# Substitutions in a minibinder against a DUF4325 domain-containing protein

The target is a bacterial DUF4325 domain-containing protein, and the sequence used here may be a single domain of it.

Target sequence: MIIDEINIANDFSDTPGARYKKDGPFSGEEFLEKHLRPKFINGLKENGEILIVLDNVWGYPSSFVSGSFGKLSIEYSSETVLKHLKFKSIDSRTRLEKIIYEINNPTRK

Starting minibinder, 89 residues: QLDLKKVKKSENAFKRFFLKVLDNMDDIKLSEDQVALALVHLIEFFGKSQGEDPEKYLNDEKYAEDTVKEHPDVLKEMGETAIKRVAAQ

The two are predicted to dock like this:
């Protein structure tokens, strides 16, 4: 059951950027800390799912995806993340596929 | 905000990369003005994502070349987004 939503374009940025806060604005680290991890943790507690809306973003740099969804997958495993996150992407199938790939194959840094 | 005339005249790494992205999108044709507009969008919004002044990409060719080499996947994605949005207008 979907219990919450993150609309990345509206709630965070339509131009996600670097991996770390120190390297630039709209970073994966910032998104993870401020939006993704807190809601994901609540999803675990409530046995629910968080809907992630990917639409209306100019693009998702691999650094951003690695620093947010990738990092979360390292912290909780690919299986747990995919159980509690659901994705909506009308704009592009390719963006979704790249994010799912990173969750399953996170870059360890 | 970037000057459209300056972007049209540039022989810039972003433009070269962008034109390759456009060539690979077989079903989309843009006028010369639409190409310039889509390229402006690519440079401006990529700059925003990096916290960088987009004028720097136009004024420093080595920096532009290095940037395109470092970020080909997101520049392709943003370029495709810009092309699709301009084509839909």
């Amino acid at each position: 059951m979907i219990i919450d939503e993150i609309n990345i374009a509206n709630d965070f940025s339509d131009t996600p950027g670097a991996r770390y806060k120190k390297d630039g604005p709209f970073s994966g680290e910032e998104f993870l800390e401020k939006h993704l991890r807190p809601k994901f943790i609540n999803g675990l507690k409530e046995n629910g799912e968080i809907l992630i809306v990917l639409d209306n973003v100019w693009g998702y740099p691999s650094s951003f995806v690695s620093g947010s969804f990738g990092k979360l997958s390292i912290e909780y495993s690919s299986e747990t993340v995919l159980k509690h996150l659901k994705f909506k992407s009308i704009d592009s199938r390719t963006r979704l596929e790249k994010i799912i790939y990173e969750i399953n194959n996170p870059t360890r840094k | 905000q970037l000057d459209l005339k300056k972007v049209k005249k540039s022989e810039n790494a972003f433009k070269r990369f962008f034109l390759k992205v456009l060539d690979n999108m077989d079903d989309i044709k843009l006028s010369e003005d639409q190409v310039a507009l889509a390229l402006v969008h690519l440079i401006e919004f990529f700059g925003k994502s990096q916290g960088e002044d987009p004028e720097k990409y136009l004024n420093d060719e080595k920096y532009a070349e290095d940037t395109v080499k470092e970020h080909p996947d997101v520049l392709k994605e943003m370029g495709e987004t810009a092309i699709k949005r301009v084509a839909a207008q």

The site lies mostly on target loops, comprising Asp14 to Gly17, Pro25, Phe26 and Asn56 to Pro61, with Ser62, Arg95 and Lys98 contributed by helices. The binder faces it with helices 3 and 6. Every structure and outcome described here is computed, and none comes from a binding measurement.

Each round compares a variant with the parent sequence, meaning the best design up to that point. All substitutions are in the binder.

## Round 1: Lys48Thr and Glu77Trp

Lys48Thr in helix 3 and Glu77Trp in helix 6 together give a large predicted loss. In the parent sequence, Lys48 forms a salt bridge with target Asp14 and lies against Thr15 and Phe26. Binder Glu77 pairs with target Arg95, rests on Gly59 and hydrogen-bonds to the Tyr60 backbone. The variant cannot be placed reliably on the target. Removing both charges is a plausible cause, but their effects cannot be separated.

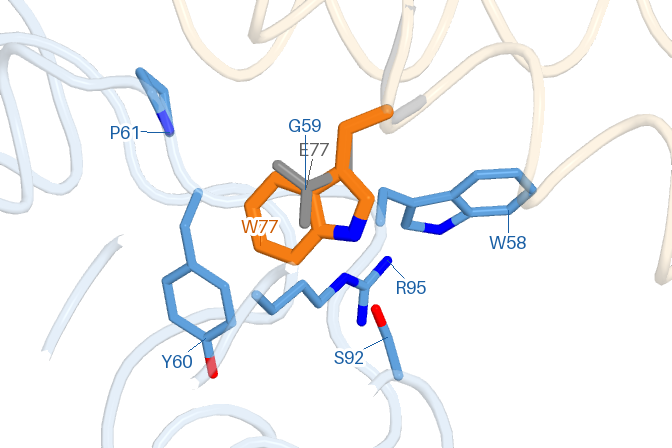
Glu77Trp overlaid on the parent pose, with the old side chain in gray, the new one in orange and target Trp58, Gly59, Tyr60, Pro61, Ser92 and Arg95 in blue. In every panel, a dashed line is a polar contact in that particular model; only those that persist from model to model count as bonds in the text.

## Round 2: Thr81Asp

With Thr81Asp in helix 6, computed binding goes down sharply. The threonine sits against target Trp58 and hydrogen-bonds both to its backbone and to target Arg95. Aspartate might seem a good partner for arginine, yet no dependable binding mode emerges. It lacks threonine's hydroxyl donor and methyl group, and its charge may be costly to bury beside the tryptophan.

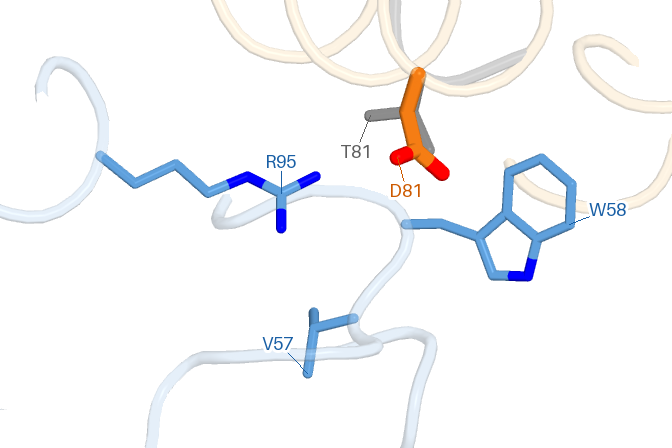
Thr81Asp superimposed on the parent pose, with target Val57, Trp58 and Arg95.

## Round 3: Met78His

Met78His, also in helix 6, is far inferior by the score. Methionine lies over target Trp58 and Gly59, whereas the histidine variant has no well-defined position on the target. A rigid, polar ring probably follows this loop surface less well than a flexible, nonpolar chain.

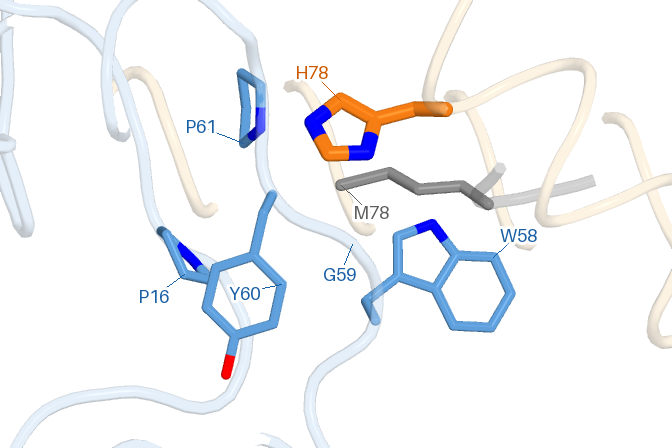
Met78His near target Pro16, Trp58, Gly59, Tyr60 and Pro61.

## Round 4: Asp26Lys and Asp73Glu

Combining Asp26Lys in a loop with Asp73Glu in helix 6 brings a predicted gain. Binder position 26 has no consistent target contact before or after. Asp73 only grazes target Ser62, while Glu73, one methylene longer, hydrogen-bonds to it and forms a salt bridge with target Lys98. The extra reach is a reasonable explanation, although neither substitution is tested alone. Both enter the parent sequence.

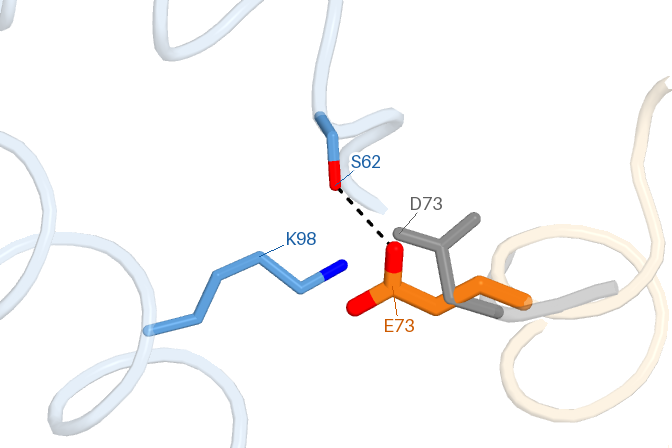
Asp73Glu with target Ser62 and Lys98.

## Round 5: Gln50Leu

A large predicted loss follows Gln50Leu in helix 3. The glutamine makes only glancing contact with target Pro25, and the leucine variant's placement is uncertain. So marginal a contact does not explain the size of the loss.

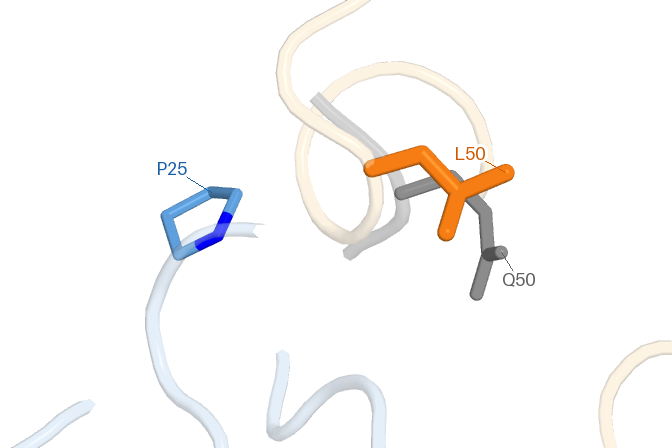
Gln50Leu beside target Pro25.

## Round 6: Met78Ser

Computed binding goes down steeply with Met78Ser. Where methionine presses against target Trp58, the short serine scarcely reaches Trp58 or Gly59. A salt bridge that the current parent sequence makes between binder Glu77 and target Lys98 also disappears. Taken with the histidine result, this suggests that position 78 needs a pliable hydrophobic chain of sufficient length.

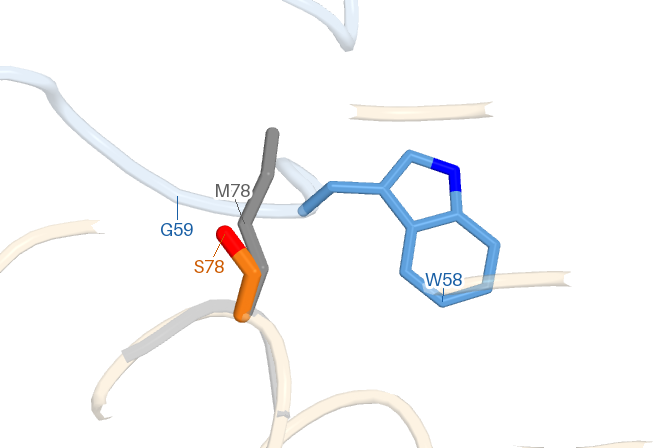
Met78Ser with target Trp58 and Gly59.

## Round 7: Arg85Asn

Arg85Asn in helix 6 is inferior to the parent sequence by the score. Arginine lies along target Trp58, while asparagine only brushes it. The longer side chain probably helps by covering more of the tryptophan, and Arg85 stays.

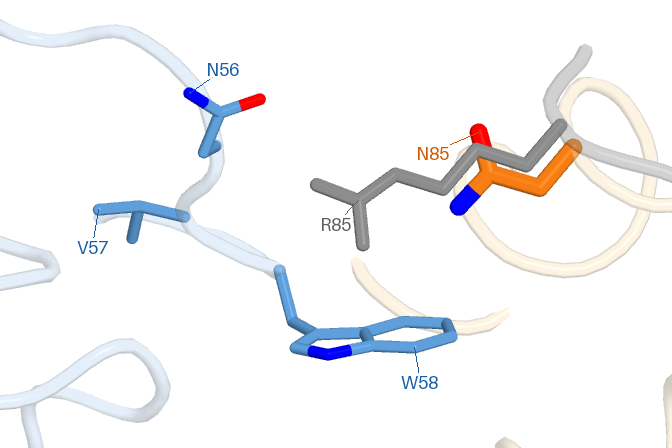
Arg85Asn near target Asn56, Val57 and Trp58.

## Round 8: Lys48Ser

Lys48Ser produces a large predicted loss. Serine keeps contact with target Thr15 and even adds a hydrogen bond to it, but the lysine's salt bridge to target Asp14 is gone. A neutral hydrogen bond appears to be a poor replacement for this charge pair.

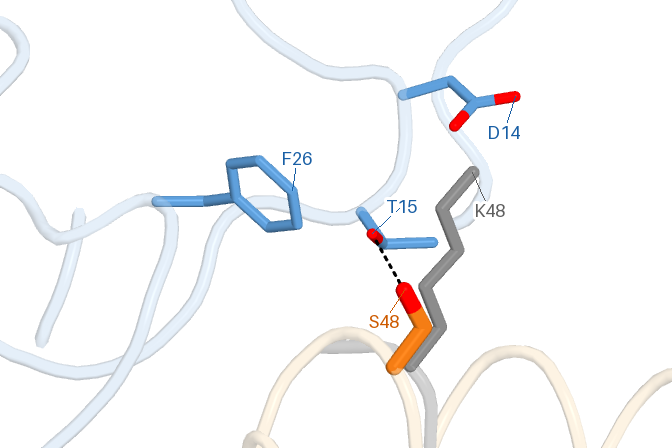
Lys48Ser with target Asp14, Thr15 and Phe26.

## Round 9: Gly51Phe

For Gly51Phe, in the loop after helix 3, computed binding goes down by a wide margin. Glycine sits at the very edge of contact with target Pro25, and the variant yields no trustworthy complex. The contacts offer little explanation, though the binder loop may need a backbone shape that glycine adopts more easily.

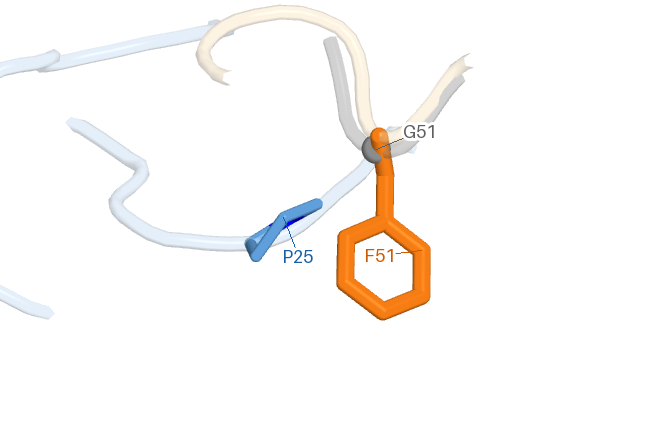
Gly51Phe beside target Pro25.

## Round 10: Phe45Leu and Glu77Phe

The variant with Phe45Leu in helix 3 and Glu77Phe in helix 6 is far inferior by the score. In the parent sequence, Phe45 rests on target Thr15 and Trp58, and Glu77 engages target Arg95, Lys98 and the Tyr60 backbone. The new contacts are too uncertain to read. Phenylalanine cannot supply the glutamate's polar interactions, which may account for the loss, but the leucine's contribution is unknown.

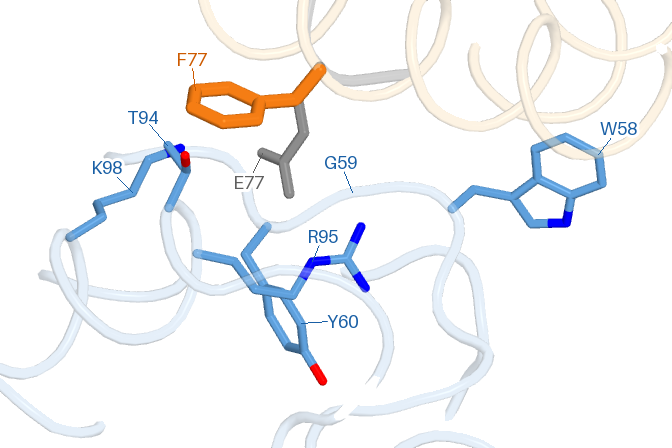
Glu77Phe overlaid on the parent pose, with target Trp58, Gly59, Tyr60, Thr94, Arg95 and Lys98.

## Round 11: Lys48Asn

Lys48Asn leads to a large predicted loss. Lysine pairs with target Asp14 and leans on Thr15; with the shorter, neutral asparagine, the binder finds no convincing placement. Threonine, serine and asparagine all remove the positive charge and shorten the side chain, so either property, or both, may matter.

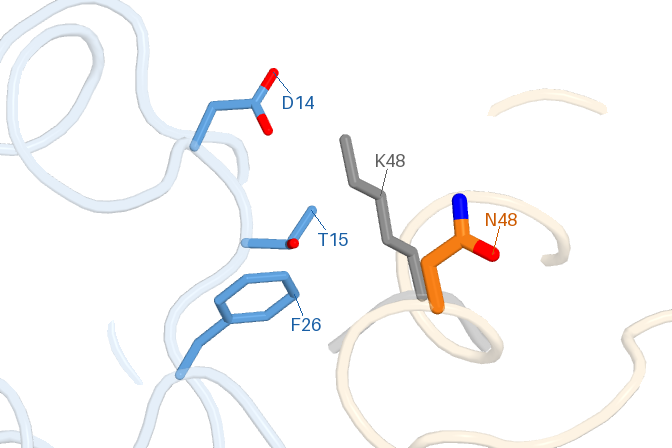
Lys48Asn superimposed on the parent pose, with target Asp14, Thr15 and Phe26.

## Round 12: Val74Thr

With Val74Thr in helix 6, computed binding goes up. Both side chains sit against target Pro61, since threonine keeps valine's branched shape while exchanging a methyl for a hydroxyl. No new hydrogen bond to the target appears at this position, so its contacts leave the gain unexplained. Thr74 is carried forward.

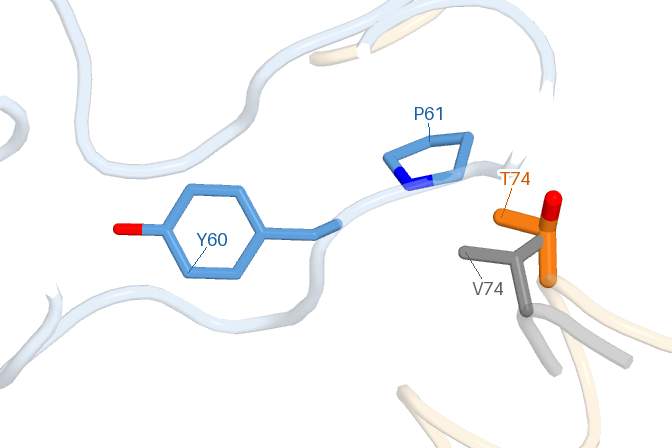
Val74Thr with target Tyr60 and Pro61.

## Round 13: Gly51Trp and Met78Trp

Gly51Trp and Met78Trp together bring a large predicted loss. Trp51 spreads over target Asp23, Gly24 and Pro25, where glycine hardly met Pro25. Trp78 extends the methionine's contact with target Trp58 to Thr15, Gly59 and Pro61, and binder Ala82 now meets Trp58 too.

However, binder Lys48 loses its contact with target Thr15, and binder Arg85 loses a hydrogen bond that it makes to the target Val57 backbone in the parent sequence. The bulky rings may push the interface out of register, though neither can be singled out.

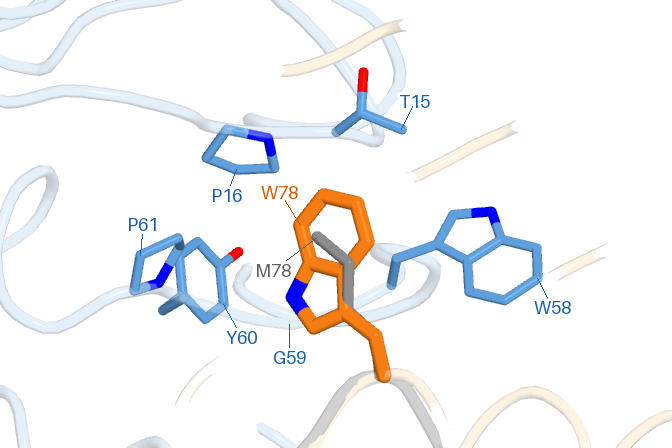
Met78Trp among target Thr15, Pro16, Trp58, Gly59, Tyr60 and Pro61.

## Round 14: Gln50Tyr and Glu77Trp

Computed binding goes down heavily when Gln50Tyr is paired with Glu77Trp. Gln50 only skims target Pro25, while Glu77 holds salt bridges to target Arg95 and Lys98 and a hydrogen bond to the Tyr60 backbone. The variant's binding mode is unresolved. Every aromatic replacement of Glu77 has fared this way, which points to the carboxylate, although each comes with a second substitution.

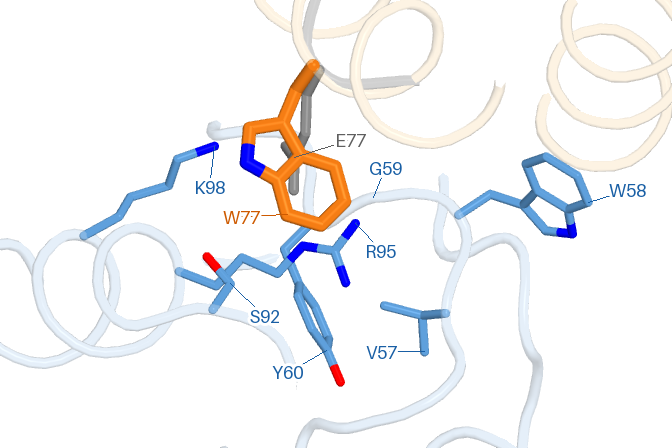
Glu77Trp overlaid on the parent pose, with target Val57 to Tyr60, Ser92, Arg95 and Lys98.

## Round 15: Lys48Arg and Thr81Asn

By the score, Lys48Arg with Thr81Asn is far inferior. Lys48 contacts target Asp14, Thr15 and Phe26, and Thr81 links target Trp58 and Arg95. Arginine keeps the charge and asparagine can still hydrogen-bond, yet the variant has no reliable fit to the site. Exact side-chain geometry probably matters at one or both positions.

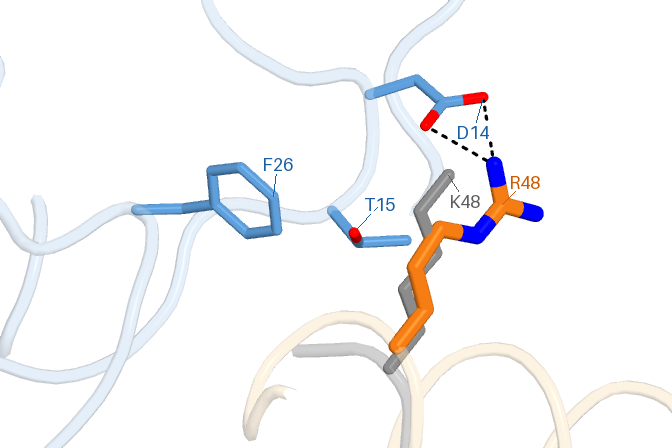
Lys48Arg with target Asp14, Thr15 and Phe26.

## Round 16: Phe45Asn

Phe45Asn gives a predicted gain. Although smaller, asparagine retains the phenylalanine's contacts with target Thr15 and Trp58, and it adds a hydrogen bond to Trp58. Tryptophan offers a polar NH as well as a nonpolar face, and an amide may suit this mixed surface better than a phenyl ring. Asn45 is kept.

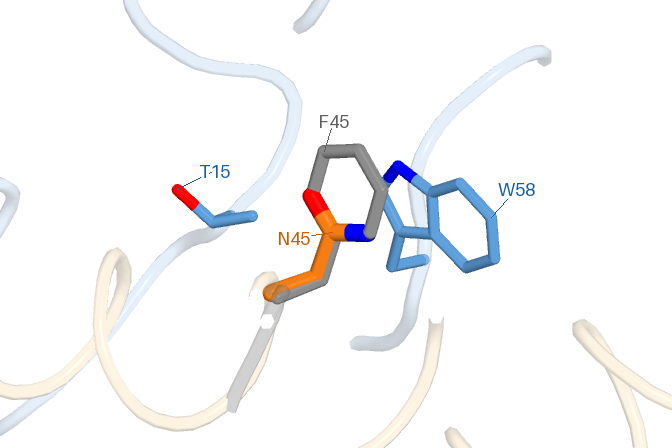
Phe45Asn with target Thr15 and Trp58.

## The final design

The best design of the series carries Asp26Lys, Phe45Asn, Asp73Glu and Val74Thr. It is far superior to the start by the score, and its interface is predicted with confidence.

Final sequence: QLDLKKVKKSENAFKRFFLKVLDNMKDIKLSEDQVALALVHLIENFGKSQGEDPEKYLNDEKYAEDTVKEHPETLKEMGETAIKRVAAQ

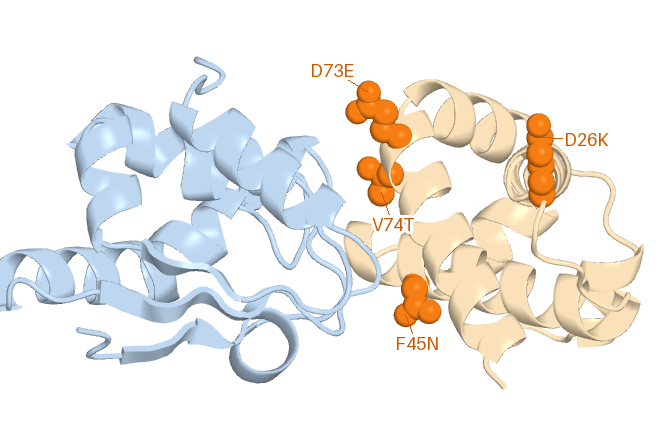
The whole final complex, with the target in pale blue, the binder in pale orange and side chains that differ from the start as orange spheres.

## What this target wants from a binder

The predictions favor a binder that surrounds target Trp58, here with His41 and Asn45 from helix 3 and Met78, Thr81 and Arg85 from helix 6. Position 78 does best with flexible, nonpolar methionine, and position 81 with threonine, which both fits against the target and hydrogen-bonds to it. At 85, the long arginine covers target Trp58 and reaches the Val57 backbone. At 45, a small hydrogen-bonding amide is preferred to phenylalanine.

Around this center, the predictions favor complementary charges: binder Lys48 against target Asp14, and binder Glu77 against target Arg95 and Lys98. Small side chains complete the surface, with Ser49 on target Thr15 and Thr74 on target Pro61. Glu73 and Lys26 are supported only as a pair, and the contacts Glu73 makes in round 4 are not among those of the final interface.

The changes to avoid are short neutral residues at 48, smaller polar residues at 78 or 85, aspartate at 81 and probably aromatics at 77. Binder Gln50 and Gly51 are best kept despite their faint contact with the target. Extra bulk is no dependable route to better computed binding, and the predictions instead favor modest polar substitutions that preserve the existing fit and salt bridges.